Engineer: The target is the P27 family phage terminase small subunit from Macrococcus.

Target sequence: MESIKHAYYGDIRAYLGDNYRESDEYIISLYMDTHALYVALKEQLKNEDIIIKDTDEHGQIRYKKNPLIKEVLKYSNLLVSLLNSLGMTPNKR

Starting nanobody, numbered sequentially: QVQLVESGGALVQPGGSLRLSCAASGFTVIDAFLRWYRQAPGKEREWVAGMLPLSDITSYEDSVKGRFTISRDDARNTVYLQMNSLKPEDTAVYYCNVYVNGDYWGQGTQVTVSS

A model of the two together, with the target as the first chain:
């Protein structure tokens, strides 16, 4: 069965080069799925306010950060962690 | 909407240098898979260089390695290709390409290396 390959699977394989191992396929797959979710969350955030008006239990109007901001940051950190799992994290330069 | 506009293509002598620019809008370049392709007359479009999202990780086609450098300016939302030690075989239309939620292509910029 041919697996569904994302448009950038080849980009990841180009960076791995001779370091590629079949065991990397799970991490590559997870990276691709995580990037798709990350992009979708950022697109959702574009359609929402960064600061959300909220009313507390006393009827006072409050302003808070959109909770999607935290989710976007979480997924960006996960993407960096997955690159590290492939041995691809940028070192100090 | 995603737009890519390349610039910087020129006629240069062998051994010369050029920097190509790709101004992006509709997405943030740090989030995307960034690539440069080129197409010489009568040949298929070929991959030249790439950069992974949220990183400075790059890769290059063997014939340009050591001579070309892909880079990204996050503040200007722009991708660059620095081309050094240019050869006649580098003559081509150069295309900026990104993958973010789909593939997007610029219109291309002509690089001609001739004495």
């Amino acid at each position: 069965m041919e697996s569904i390959k994302h448009a950038y699977y080849g980009d990841i394989r180009a960076y791995l080069g001779d370091n590629y191992r079949e065991s990397d396929e799970y991490i590559i797959s997870l990276y691709m799925d995580t990037h798709a979710l990350y992009v979708a969350l950022k697109e959702q955030l574009k359609n929402e306010d960064i600061i959300i008006k909220d009313t507390d239990e006393h009827g006072q109007i409050r302003y808070k950060k959109n909770p999607l901001i935290k989710e976007v940051l979480k997924y960006s950190n996960l993407l960096v962690s997955l690159l590290n799992s492939l041995g691809m994290t940028p070192n100090k330069r | 909407q995603v737009q890519l506009v390349e610039s910087g293509g020129a006629l240069v002598q062998p051994g010369g240098s050029l920097r190509l620019s790709c101004a992006a809008s509709g997405f943030t370049v740090i989030d995307a898979f960034l690539r440069w392709y080129r197409q010489a007359p009568g040949k298929e479009r070929e991959w030249v260089a790439g950069m992974l999202p949220l990183s400075d990780i790059t890769s290059y086609e063997d014939s340009v390695k050591g001579r070309f450098t892909i880079s990204r300016d996050d503040a200007r939302n722009t991708v660059y290709l620095q081309m050094n030690s240019l050869k006649p075989e580098d003559t081509a239309v150069y295309y900026c390409n990104v993958y973010v939620n789909g593939d997007y292509w610029g219109q291309g910029t002509q690089v001609t290396v001739s004495s």

Analyst: All structures and outcomes here are computed predictions, untested by experiment.

Engineer: The binder's CDR2 residue I57 rests on target Y15, L83 and M88. Does I57->P compromise predicted recognition?

Analyst: No, it is essentially unaffected, and the baseline stays. Proline keeps Y15 and M88 but loses L83, suggesting that contact is dispensable.

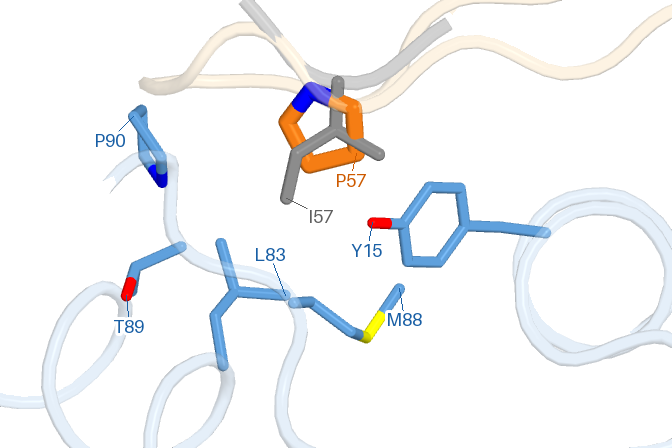
I57->P near target Y15, L83 and M88, with the old side chain gray, the new orange and the target blue. In every panel, a dashed line is a polar contact in that particular model; the text counts only contacts that most of the models share.

Engineer: In CDR2, L52 touches target D11, while L54 meets Y38, S76 and L79. True or false: L52->R + L54->Y would boost predicted affinity.

Analyst: False; it falls sharply, with no reliable pose. The larger side chains may crowd the target's helices, though neither is isolated.

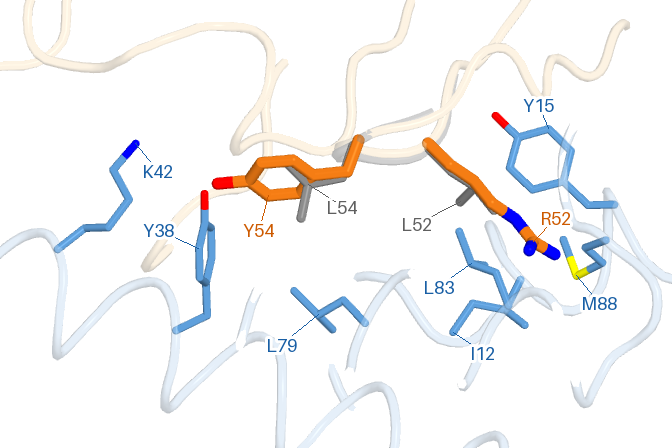
L52->R + L54->Y overlaid on the baseline pose, near target Y15, Y38 and L79.

Engineer: Binder F33 contacts target Y8, D11, Y31 and H35, D56 pairs with R93, and Y99 lies against H6, A7 and Y8. With F33->D + D56->E + Y99->L, is the predicted binder poorer?

Analyst: Yes, far poorer, and its placement is uncertain. Putting a negative charge in an aromatic patch beside target D11 is one plausible cause.

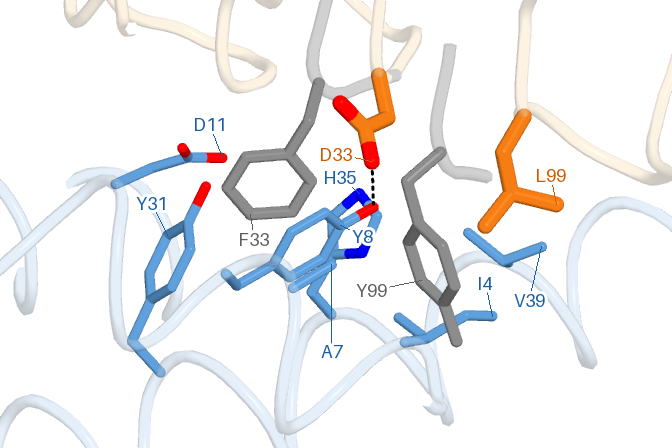
F33->D and Y99->L near target Y8, D11 and H35.

Engineer: Beside F33 in CDR1, D31 forms a salt bridge with target K42 and hydrogen bonds to Y38 and, through the backbone, H35. Does D31->L + F33->H compromise predicted recognition?

Analyst: Yes, severely; no convincing complex emerges. Leucine cannot pair with lysine, and histidine is more polar than phenylalanine, so either could contribute.

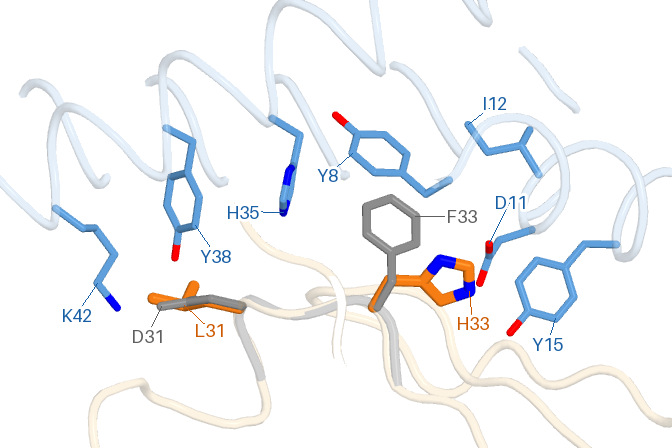
D31->L + F33->H overlaid on the baseline pose, near target Y8, H35 and K42.

Engineer: Binder R35 pairs with target D11 and hydrogen bonds to A7's backbone. True or false: changing it and those same CDR1 residues, D31->I + F33->Y + R35->V, would raise predicted affinity.

Analyst: False; it plunges, leaving no dependable pose. Removing two salt bridges could explain that, so the tyrosine cannot be judged separately.

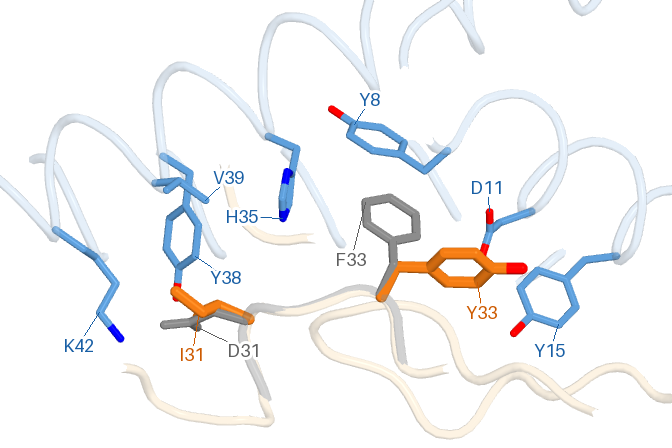
D31->I and F33->Y overlaid on the baseline pose, near target D11, H35 and K42.

Engineer: Binder D31 holds target Y38 and K42, whereas G50 has no regular partner. Suppose D31->Y + G50->K were present. Is weaker binding expected?

Analyst: Yes, much weaker, with the pose unresolved. The K42 charge pair is impossible again, but lysine may also fit badly in glycine's space.

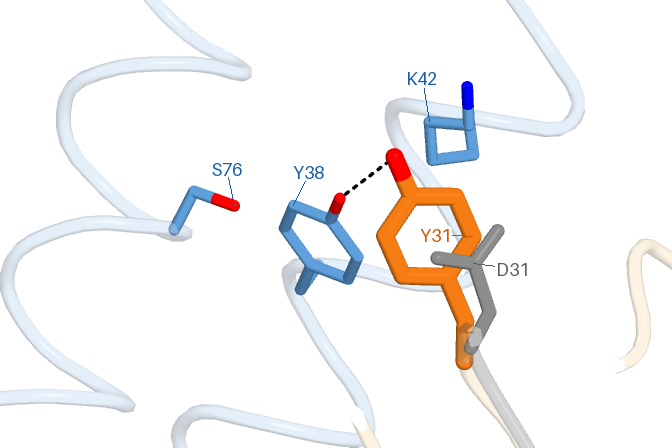
D31->Y near target Y38, K42 and S76.

Engineer: Binder F33 sits among the target's aromatics, I57 meets Y15, L83 and M88, and N101 grazes V39. Does F33->K + I57->V + N101->L compromise predicted recognition?

Analyst: Yes, heavily, and no clear docking remains. Since position 57 tolerates proline, I suspect the lost ring, without proof.

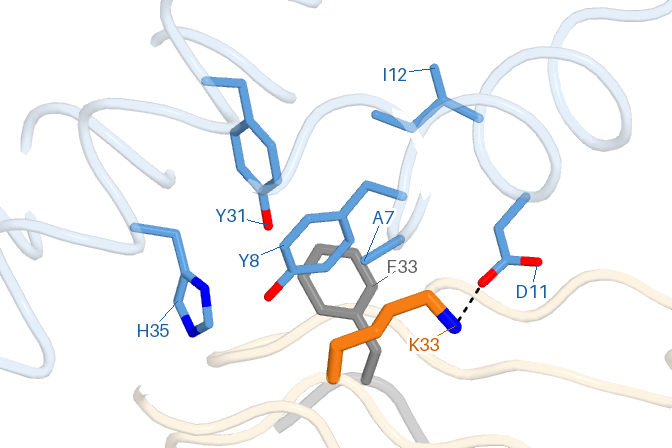
F33->K near target Y8, Y31 and H35.

Engineer: Back to binder L54, against target Y38, S76 and L79. True or false: L54->D alone would boost predicted affinity.

Analyst: False; it drops steeply, with no trustworthy pose. This largely nonpolar patch probably cannot repay the cost of stripping water from a carboxylate.

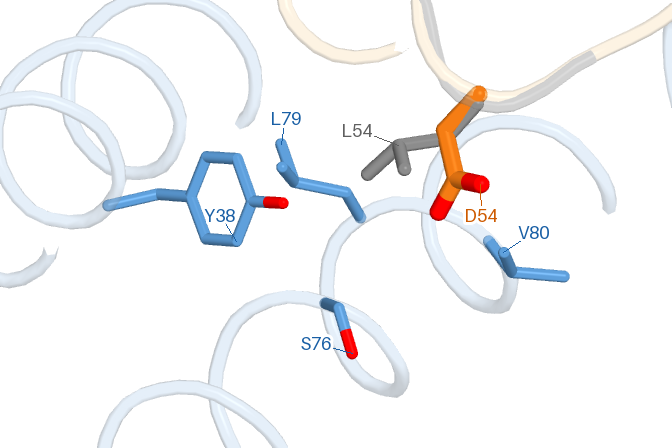
L54->D overlaid on the baseline pose, near target Y38, S76 and L79.

Engineer: CDR3's Y99 covers target H6, A7 and Y8. Would Y99->L by itself make a poorer predicted binder?

Analyst: Yes. Leucine touches I4 and Y8 instead, perhaps fitting less well than a flat ring. The loss is smaller than when combined with F33->D + D56->E.

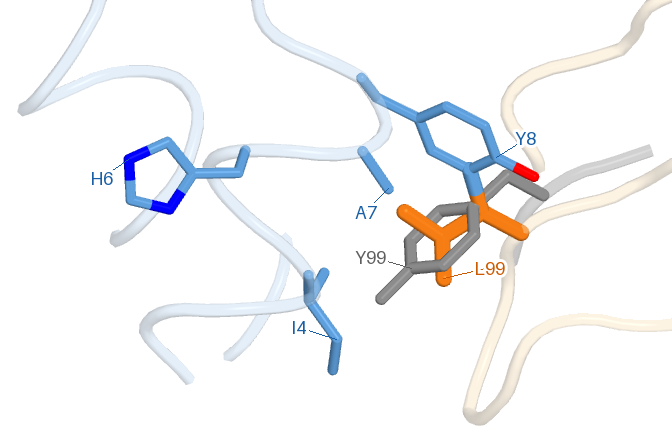
Y99->L near target I4, H6, A7 and Y8.

Engineer: CDR2's S59 leans on target Y15. Does S59->A compromise predicted recognition?

Analyst: Yes, it does. Alanine still meets Y15, and binder Y99 loses H6, but that also happens harmlessly with I57->P. The contacts leave this unexplained.

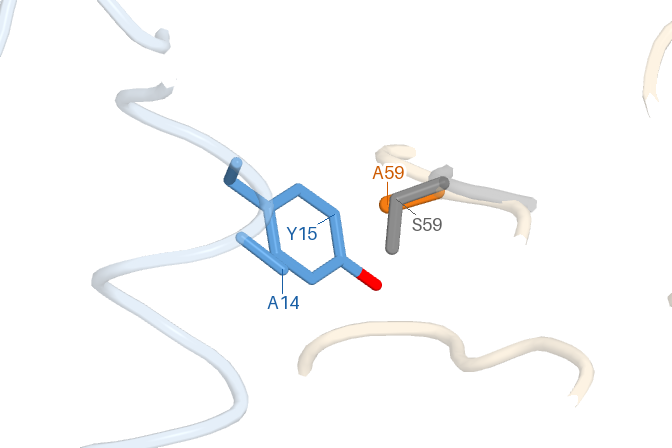
S59->A near target A14 and Y15.

Engineer: Binder L52 contacts target D11, T58 brushes Y15, and Y99 covers H6 through Y8. True or false: L52->V + T58->Y + Y99->M would increase predicted affinity.

Analyst: False; it decreases. Valine meets target L83, tyrosine meets N91, and methionine keeps only Y8. Binder D56 gains a backbone hydrogen bond with N91, and I57 reaches T89. Those gains may not offset losses elsewhere, such as Y99's ring.

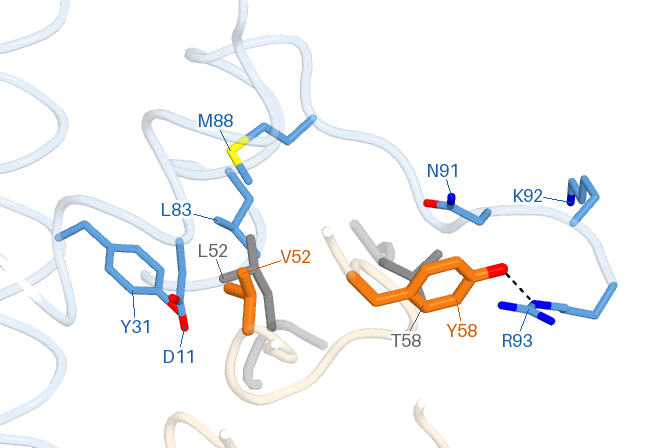
L52->V and T58->Y near target D11, L83 and N91.

Engineer: Suppose I57->G replaced the binder side chain lying on target Y15, L83 and M88. Would predicted binding be poorer?

Analyst: No, better, and this becomes the baseline. Glycine only skims Y15, and binder Y99 loses H6. Contacts don't explain the gain; added backbone freedom might help CDR2 settle.

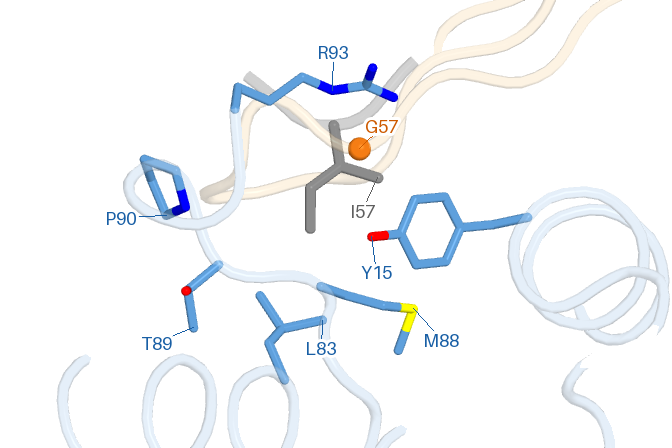
I57->G near target Y15, L83 and M88.

Engineer: Binder L54 now contacts target Y38 and L79, and V100 contacts V39. Does L54->A + V100->L compromise predicted recognition?

Analyst: Yes, so the baseline stands. L100 retains V39, but A54 merely grazes L83. Lost hydrophobic packing at 54 is the likelier cause, consistent with the aspartate result.

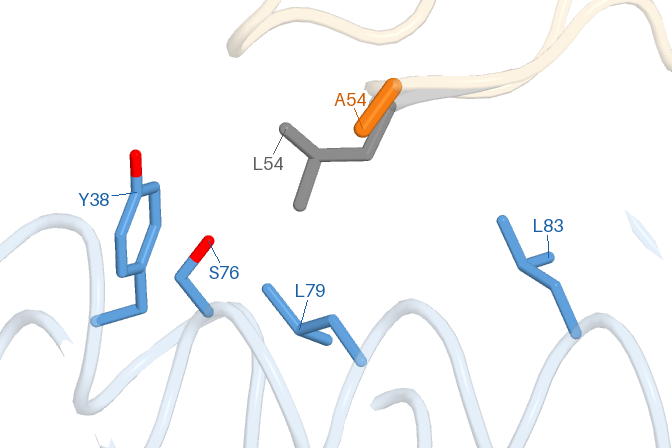
L54->A near target Y38, L79 and L83.

Engineer: CDR1's T28 lightly touches target K42, and CDR3's D103 has no consistent contact. True or false: T28->D + D103->E would boost predicted affinity.

Analyst: True, it rises, and both substitutions carry forward. D28 forms a salt bridge with K42, while E103 finds no stable partner. The added charge pair plausibly helps, though this step doesn't isolate it.

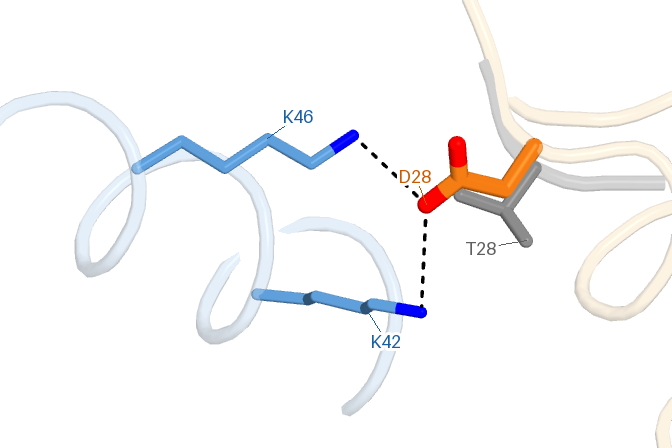
T28->D near target K42 and K46.

Engineer: Binder Y99 now rests on target A7 and Y8, and V100 on V39. With Y99->P + V100->R, is the predicted binder poorer?

Analyst: Yes, and neither is kept. Proline contacts Y8 and makes a backbone hydrogen bond to it, but arginine only brushes I4, Y8, V39 and E43. Losing the ring and valine's compact fit may both matter.

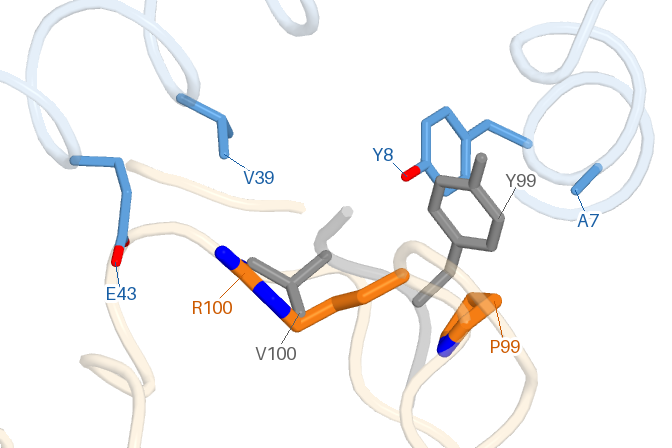
Y99->P + V100->R near target Y8, V39 and E43.

Engineer: Binder I30, D56 and G102, one per CDR, have no lasting target contacts in this baseline. Does I30->S + D56->S + G102->D compromise predicted recognition?

Analyst: No, it improves, and all three are kept. The serines stay unengaged and D102 skims target I4. Elsewhere, binder F33 gains M32, R35 gains Y8 and L52 gains I12, while W47 loses A14 and Y99 loses A7. The binder may seat differently, but no single substitution can take the credit.

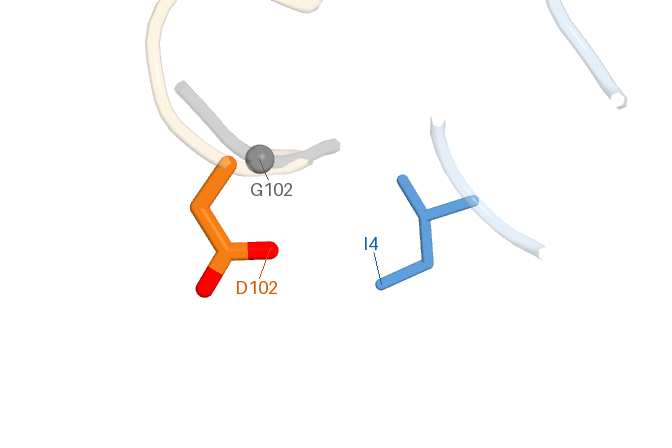
G102->D near target I4.

Engineer: Which design is best overall?

Analyst: That one, carrying T28->D + I30->S + D56->S + I57->G + G102->D + D103->E. It is predicted to bind far better than the start, with a confidently modelled interface.

Final sequence: QVQLVESGGALVQPGGSLRLSCAASGFDVSDAFLRWYRQAPGKEREWVAGMLPLSSGTSYEDSVKGRFTISRDDARNTVYLQMNSLKPEDTAVYYCNVYVNDEYWGQGTQVTVSS

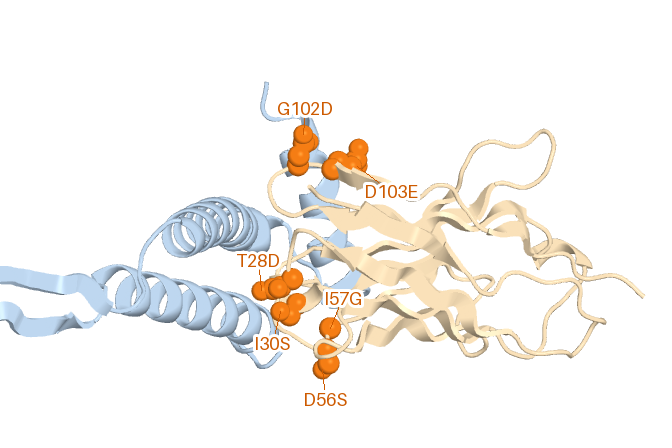
The final complex, target pale blue and binder pale orange, with changed side chains as orange spheres.

Engineer: What does this target want from a binder?

Analyst: The predictions favor hydrophobic packing on its helices, flanked by matched charges. Binder F33 supplies a ring against target Y8, Y31, M32 and H35. L54 supplies a nonpolar side chain against Y38 and L79, L52 covers I12, Y15 and L83, and V100 meets V39. Tyrosine is favored at 99, beside target Y8, which in the final model also hydrogen bonds with binder N97 and E103. Acidic D28 and D31 pair with target K42, and basic R35 pairs with D11. Glycine suits position 57, and serine beats alanine at 59.

The predictions argue against a charge at binder position 54 and against giving up Y99's ring. Replacing D31 or F33 also looks risky, although that evidence comes only from combined substitutions.